User: A serine caps the chain of this target, a DUF1508 domain-containing protein from Flavobacteriaceae, and I want to understand what a nanobody needs to bind there.

Target: MIEVKKDNKNYYSFIVTAKGGNSILQSVSFPSKKELDATLEKLPPLVSKPSVFERKTGHNGKFHFTLKDQNGKTIGTSKEYTSEAGMENGIVNFRNRIAAIDQS

Starting nanobody: QLQLVESGGGLVQAGGSMRLSCAASGTLGNGPSGWHRQAPGKQRELVAKIYATVAKYDDSVKGRFTISRDNTKNTVYLQMNSLKVEDTAVYYCAAVTDDPTERPYWGQGTQVTVSS

In silico complex, binder last:
Amino acid sequence: MIEVKKDNKNYYSFIVTAKGGNSILQSVSFPSKKELDATLEKLPPLVSKPSVFERKTGHNGKFHFTLKDQNGKTIGTSKEYTSEAGMENGIVNFRNRIAAIDQS
Amino acid sequence: QLQLVESGGGLVQAGGSMRLSCAASGTLGNGPSGWHRQAPGKQRELVAKIYATVAKYDDSVKGRFTISRDNTKNTVYLQMNSLKVEDTAVYYCAAVTDDPTERPYWGQGTQVTVSS
């Protein structure tokens, strides 16, 4: 699912969760609800493009991915995975969650 | 199994208002839900969709219809104002569960008839 949060400084963010509630991806902070909503509206067509997922290995040997917009600006960052296969499955799960928005 | 039950439809004069309800048998959360309609002789079309805090509307209903959700009641609403004869249709609720491999669930529909 997608959950929207507002912090103490009136910044907005969203989190995409797996079945059971575990985090897949945490968004950057947005200075307004309007900017957050505009980003959410663009997600379904955006995530069909493989190039928007940037795969990274941290200095601790763990894996994560970032989601980029069409201009290369970061939209959000995944949780950490202990394997590349886990990270790749995380990308698949993320795409499936976003695709469900268009199915309702 | 998620069950969706629409209610609140009926006969209303043009220019009037009506609120539809879609009660779910389970938790909807912030997942995608929507209202669709099918007029006689036409294909079913999306009217309004809600997911997280975002609402989207078909151009024909913008400014007149409002989709909302009450998660404490597991219920999605469609407030319909300034109704037109062209809004006459069977209105269907749809929702997606927390399992992305499941197909959307659909209600049985509620008739809305707008008379001149």

Expert: That residue is target Ser104; numbering runs sequentially along each chain, without an antibody scheme. All structures and binding effects here are computed estimates, untested by experiment.

User: Is Val54Ala, in the binder's CDR2, expected to increase affinity?

Expert: The starting design has no reliably modeled placement, so Val54's partners are unknown. No, a decrease is expected. The alanine variant cannot be placed either, leaving no contacts to explain the result.

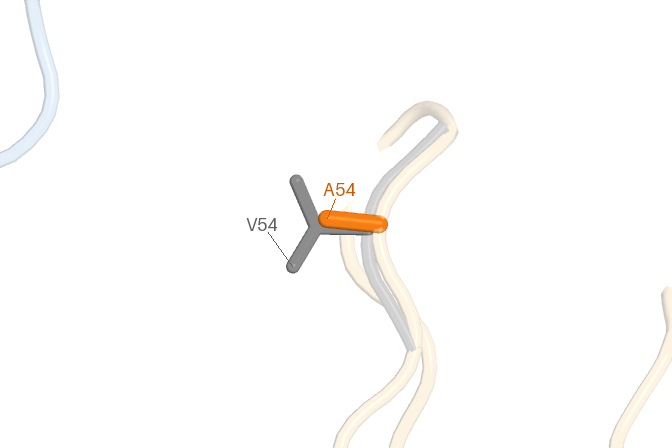
Val54Ala is overlaid with the old side chain gray and the new orange; target residues, blue in close-ups, are too distant to appear. Only one of the repeated predictions is pictured each time, with dashes for its possible hydrogen bonds; the text follows the consensus of the predictions, so the two can differ.

User: Does Val54Asn, a polar substitution at the same position, leave binding intact?

Expert: No, it is predicted to impair binding. The placement stays uncertain, so a preference for valine's branched, nonpolar shape is only a guess. The starting design remains the current lead.

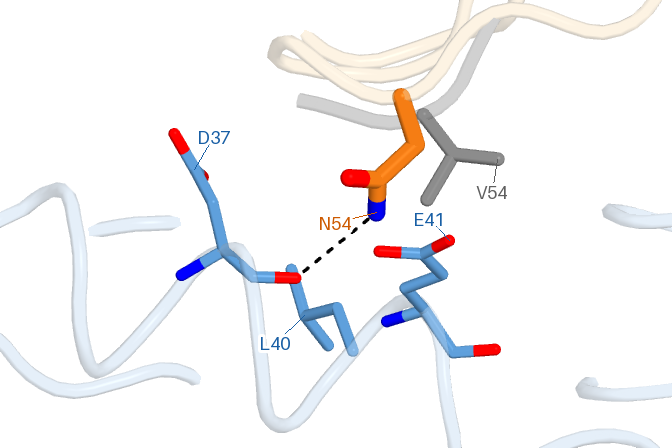
Val54Asn is overlaid near target Asp37, Leu40 and Glu41.

User: Is Lys49Arg, also in CDR2, tolerated without loss of affinity?

Expert: The lysine's contacts are likewise unknown. Yes, and predicted affinity even improves greatly, making this the current lead. Binder Arg49 forms a salt bridge with target Asp102, rests against Ile101 and Asp102, and hydrogen-bonds to the backbones of both and to the backbone and side chain of Ser104. Its broad guanidinium group probably gathers the oxygens at this helix end as lysine's single amine cannot.

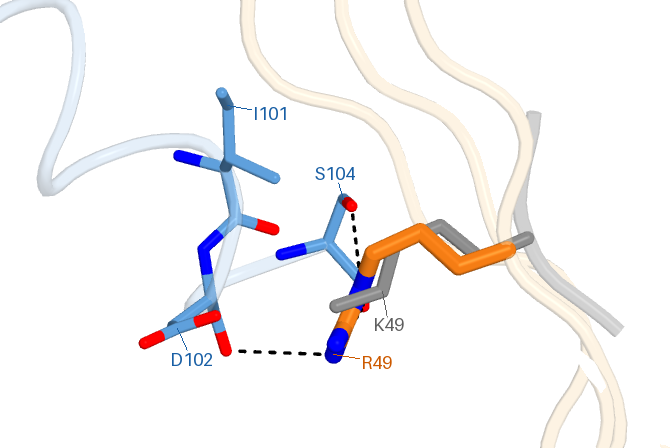
Lys49Arg is shown with target Ile101, Asp102 and Ser104.

User: Can you tell me whether Ala95Ser, in CDR3, damages the interface?

Expert: Binder Ala95 has no lasting contact with the target. Yes, predicted binding suffers badly. Serine makes none either, but binder Pro32 leaves target Ile101, binder His36 loses its hydrogen bond to target Ser104, and binder Arg49 loses its salt bridge. New contacts from binder Lys56 to target Asp102 and binder Pro100 to target Ala100 apparently cannot compensate. The hydroxyl may disturb the base of the loop.

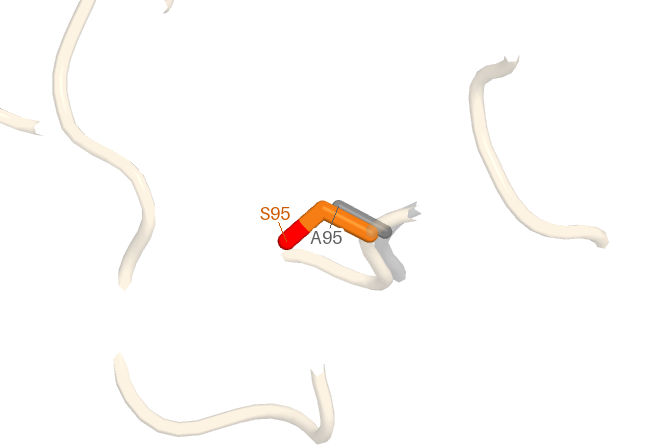
Ala95Ser is overlaid, with no target residue near enough to draw.

User: Is Val54Leu expected to raise affinity?

Expert: In the current lead, binder Val54 lies against target Asp37, Leu40 and Glu41. No, a decrease is expected. Leucine meets the same residues, but binder Thr53 loses its hydrogen bond to target Asp37, perhaps because the longer side chain nudges CDR2 off the helix.

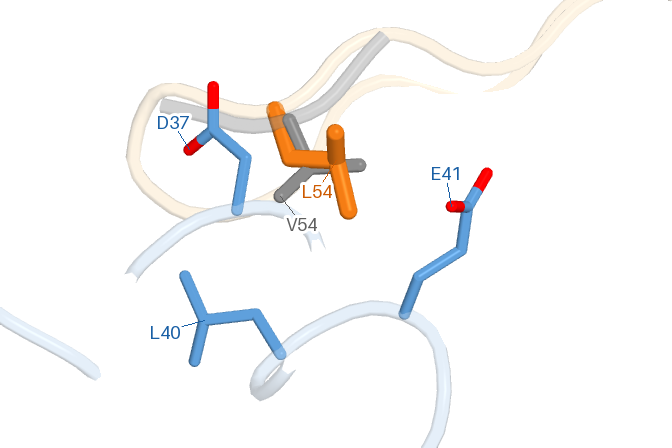
Val54Leu is shown beside target Asp37, Leu40 and Glu41.

User: Does Gly34Ser, in CDR1, leave binding intact?

Expert: Binder Gly34 only grazes target Ser104. No, modeled binding is severely impaired, and the nanobody no longer settles into a dependable position. A side chain here may take space that the target's tail needs.

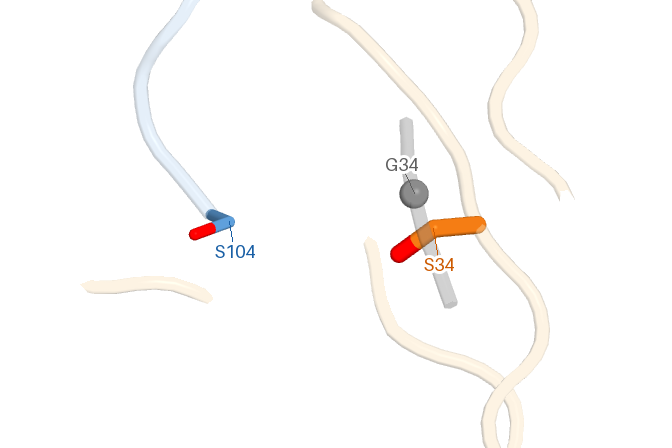
Gly34Ser is shown next to target Ser104.

User: Is Pro32Trp, in the same loop, tolerated without loss of affinity?

Expert: Binder Pro32 sits against target Ile101. No, much of the predicted affinity is lost, and the complex becomes uncertain. Tryptophan may be too bulky, or the loop may need proline's rigidity.

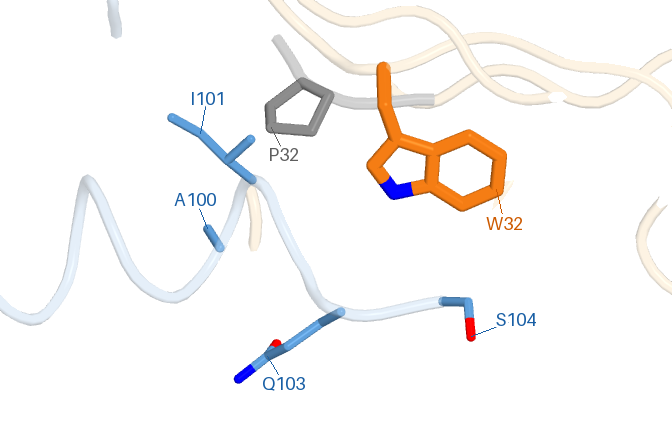
Pro32Trp is shown with target Ala100, Ile101, Gln103 and Ser104.

User: Would Glu102Pro, in CDR3, damage the interface?

Expert: Binder Glu102 has no consistent partner on the target. No, the substitution is predicted to benefit binding, and it joins Lys49Arg in the current lead. Proline nestles against target Arg97 and Ala100. Binder Val96 now reaches target Ala100, and binder Asp98 meets target Lys19 while giving up a backbone hydrogen bond to target Arg97. The ring plausibly adds nonpolar surface and steadies the loop.

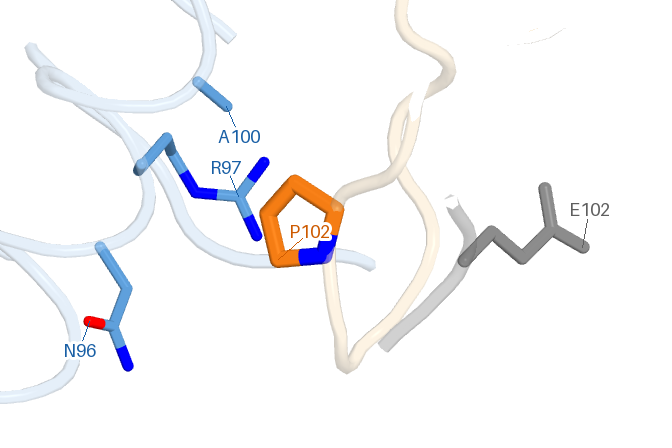
Glu102Pro is overlaid near target Asn96, Arg97 and Ala100.

User: Is Pro32Phe, replacing the proline that touches target Ile101, expected to increase affinity?

Expert: No, a large decrease is expected, and no trustworthy placement emerges. Together with the tryptophan trial, this suggests that hydrophobicity alone cannot replace proline's compact shape.

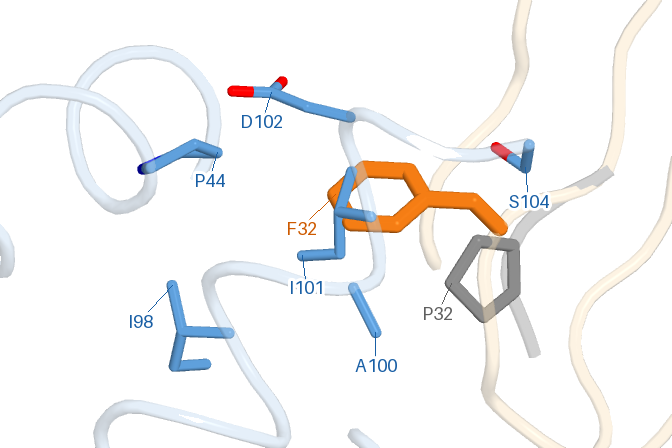
Pro32Phe is overlaid among target Pro44, Ile98, Ala100, Ile101, Asp102 and Ser104.

User: Does Gly34His, at the glycine that brushes target Ser104, leave binding intact?

Expert: No, it is predicted to impair binding heavily. The model is too uncertain to assign contacts, but an imidazole ring would presumably crowd a spot that seems tight even for serine.

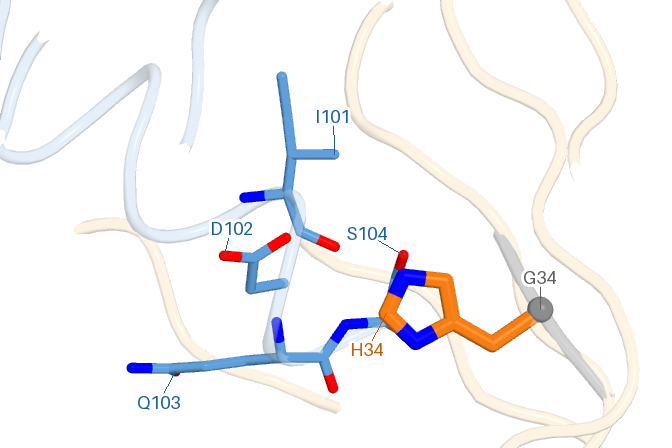
Gly34His is overlaid beside target Ile101, Asp102, Gln103 and Ser104.

User: Binder Arg49 engages target Ile101, Asp102 and Ser104. Is Arg49Val tolerated?

Expert: No, predicted affinity falls sharply. Valine keeps only a nonpolar contact with target Ile101, and the nanobody shifts: binder His36 lets go of target Ser104, and binder Tyr51 of target Ile101. A short, uncharged side chain cannot supply the polar network that seems to hold the binder in register.

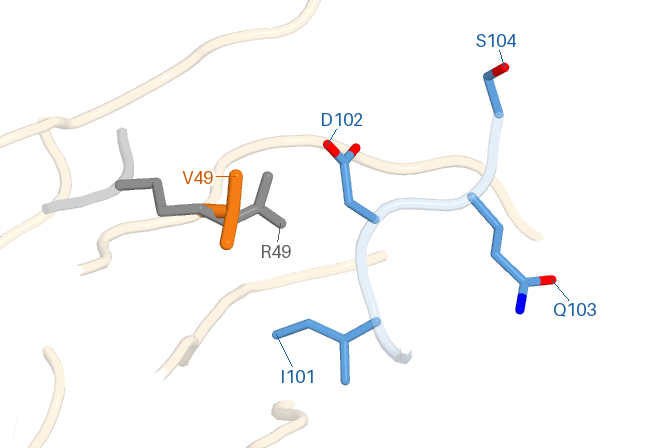
Arg49Val is shown with target Ile101, Asp102, Gln103 and Ser104.

User: Can you tell me whether Arg49Lys, at that same arginine, damages the interface now that the binder has Pro102?

Expert: Yes, binding is expected to suffer greatly. Lysine keeps the salt bridge to target Asp102 and the hydrogen bond to the Ile101 backbone, but none of arginine's other contacts. Binder Pro32 gains contact with target Ala100, and binder Asp99 a backbone hydrogen bond to target Arg97, without making up the difference. Positive charge alone appears insufficient.

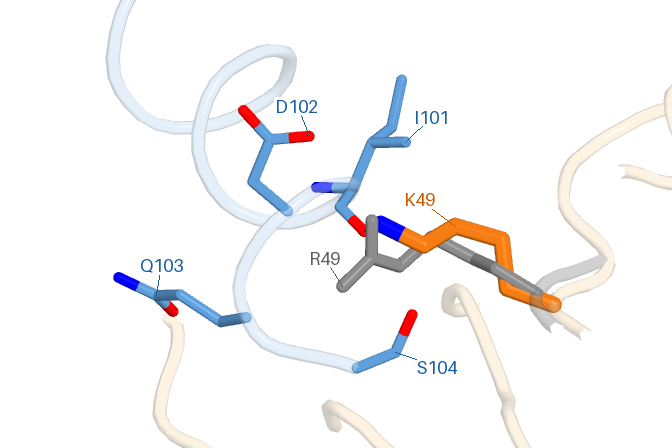
Arg49Lys is shown with target Ile101, Asp102, Gln103 and Ser104.

User: Is Ser33Val, in CDR1, expected to increase affinity?

Expert: Binder Ser33 makes only glancing contact with target Ser104. Yes, an increase is expected, and the current lead takes on this substitution. Valine also just skims that serine, but binder Pro32 now presses against it, while binder Asp99 loses a salt bridge with target Lys19. Direct contacts do not explain the gain; the branched side chain may help shape CDR1.

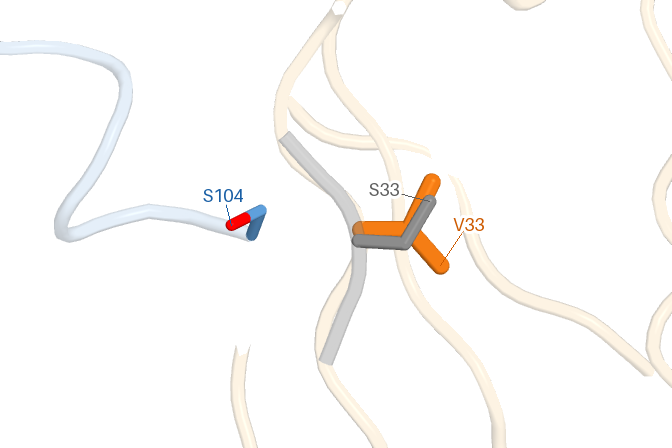
Ser33Val is shown near target Ser104.

User: With binder Val33 in place and the arginine's contacts unchanged, does Arg49Lys leave binding intact?

Expert: No, predicted binding is again far weaker. Lysine touches target Ile101 and hydrogen-bonds to its backbone, but makes no salt bridge. Binder Pro32 parts from target Ser104, and binder Tyr51 loses its hydrogen bond to target Leu40. Binder Thr53 gains a backbone hydrogen bond to target Lys33, and binder Asp99 pairs with target Lys19 again, yet these seem poor replacements for arginine's network.

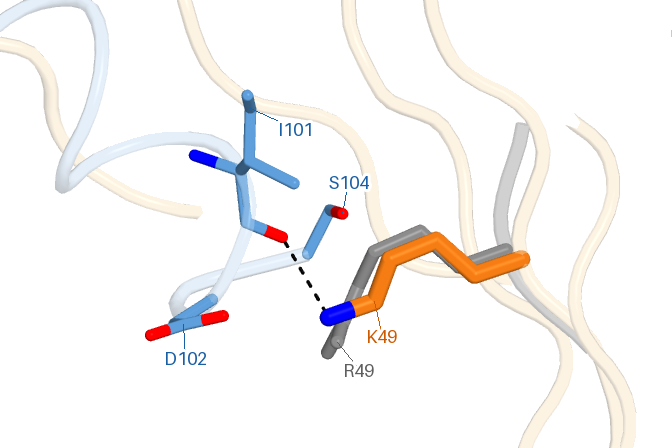
Arg49Lys is shown beside target Ile101, Asp102 and Ser104.

User: Is Ala94Ser, at the start of CDR3, tolerated without loss of affinity?

Expert: Binder Ala94 rests against target Ser104. No, affinity is predicted to drop. Serine keeps that contact, but binder Pro32 loses its own with target Ser104, while binder Asp99 regains the salt bridge to target Lys19. The added hydroxyl may alter how the tail is seated.

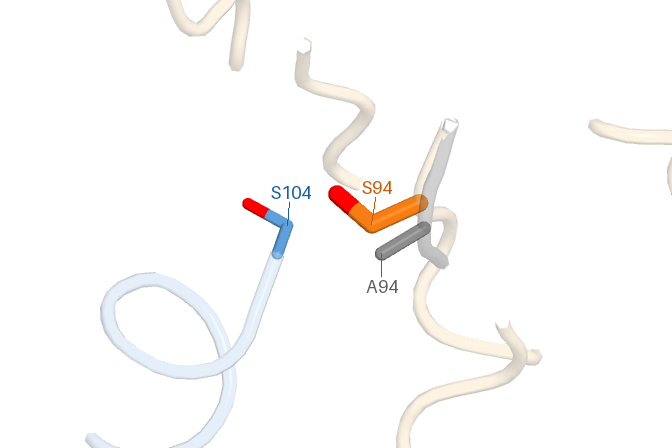
Ala94Ser is shown next to target Ser104.

User: Would Gly34Asp, at the glycine lightly touching target Ser104, damage the interface?

Expert: Yes, modeled binding suffers severely, with no clear docking arrangement. The negative charge might repel the target's terminal carboxylate, but serine and histidine also fare badly, so limited space or a need for glycine's backbone freedom is the likelier common cause.

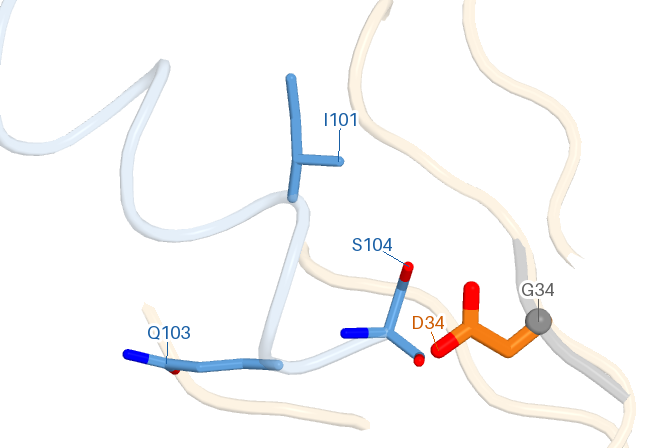
Gly34Asp is overlaid near target Ile101, Gln103 and Ser104.

User: Which design ranks highest overall?

Expert: The Ser33Val/Lys49Arg/Glu102Pro variant, which is predicted to bind far better than the start and has a confidently modeled interface.

Its sequence: QLQLVESGGGLVQAGGSMRLSCAASGTLGNGPVGWHRQAPGKQRELVARIYATVAKYDDSVKGRFTISRDNTKNTVYLQMNSLKVEDTAVYYCAAVTDDPTPRPYWGQGTQVTVSS

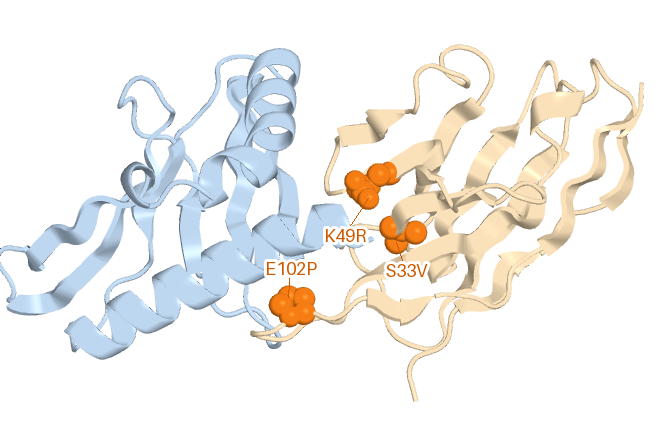
The whole complex shows the target in pale blue, the binder in pale orange, and Ser33Val/Lys49Arg/Glu102Pro as orange spheres.

User: What does this target want from a binder?

Expert: The predictions favor a close fit around the target's C-terminus. Binder Arg49 anchors target Ile101, Asp102 and Ser104 through charge and hydrogen bonds, while binder Pro32, His36 and Ala94 surround the terminal serine. Glycine is preferred at binder position 34, and valine over serine at 33. In CDR3, the models favor alanine at 95 and proline at 102, the latter lying along target Asn96, Arg97 and Ala100. In CDR2, binder Val54 suits the helix bearing target Asp37, Leu40 and Glu41, alongside hydrogen bonds from binder Tyr51 and Thr53, which no trial varies.

On the binder, the predictions argue against lysine or valine at 49, large aromatics at 32, added side chains at 34, serine at 94 or 95, and alanine, asparagine or leucine at 54.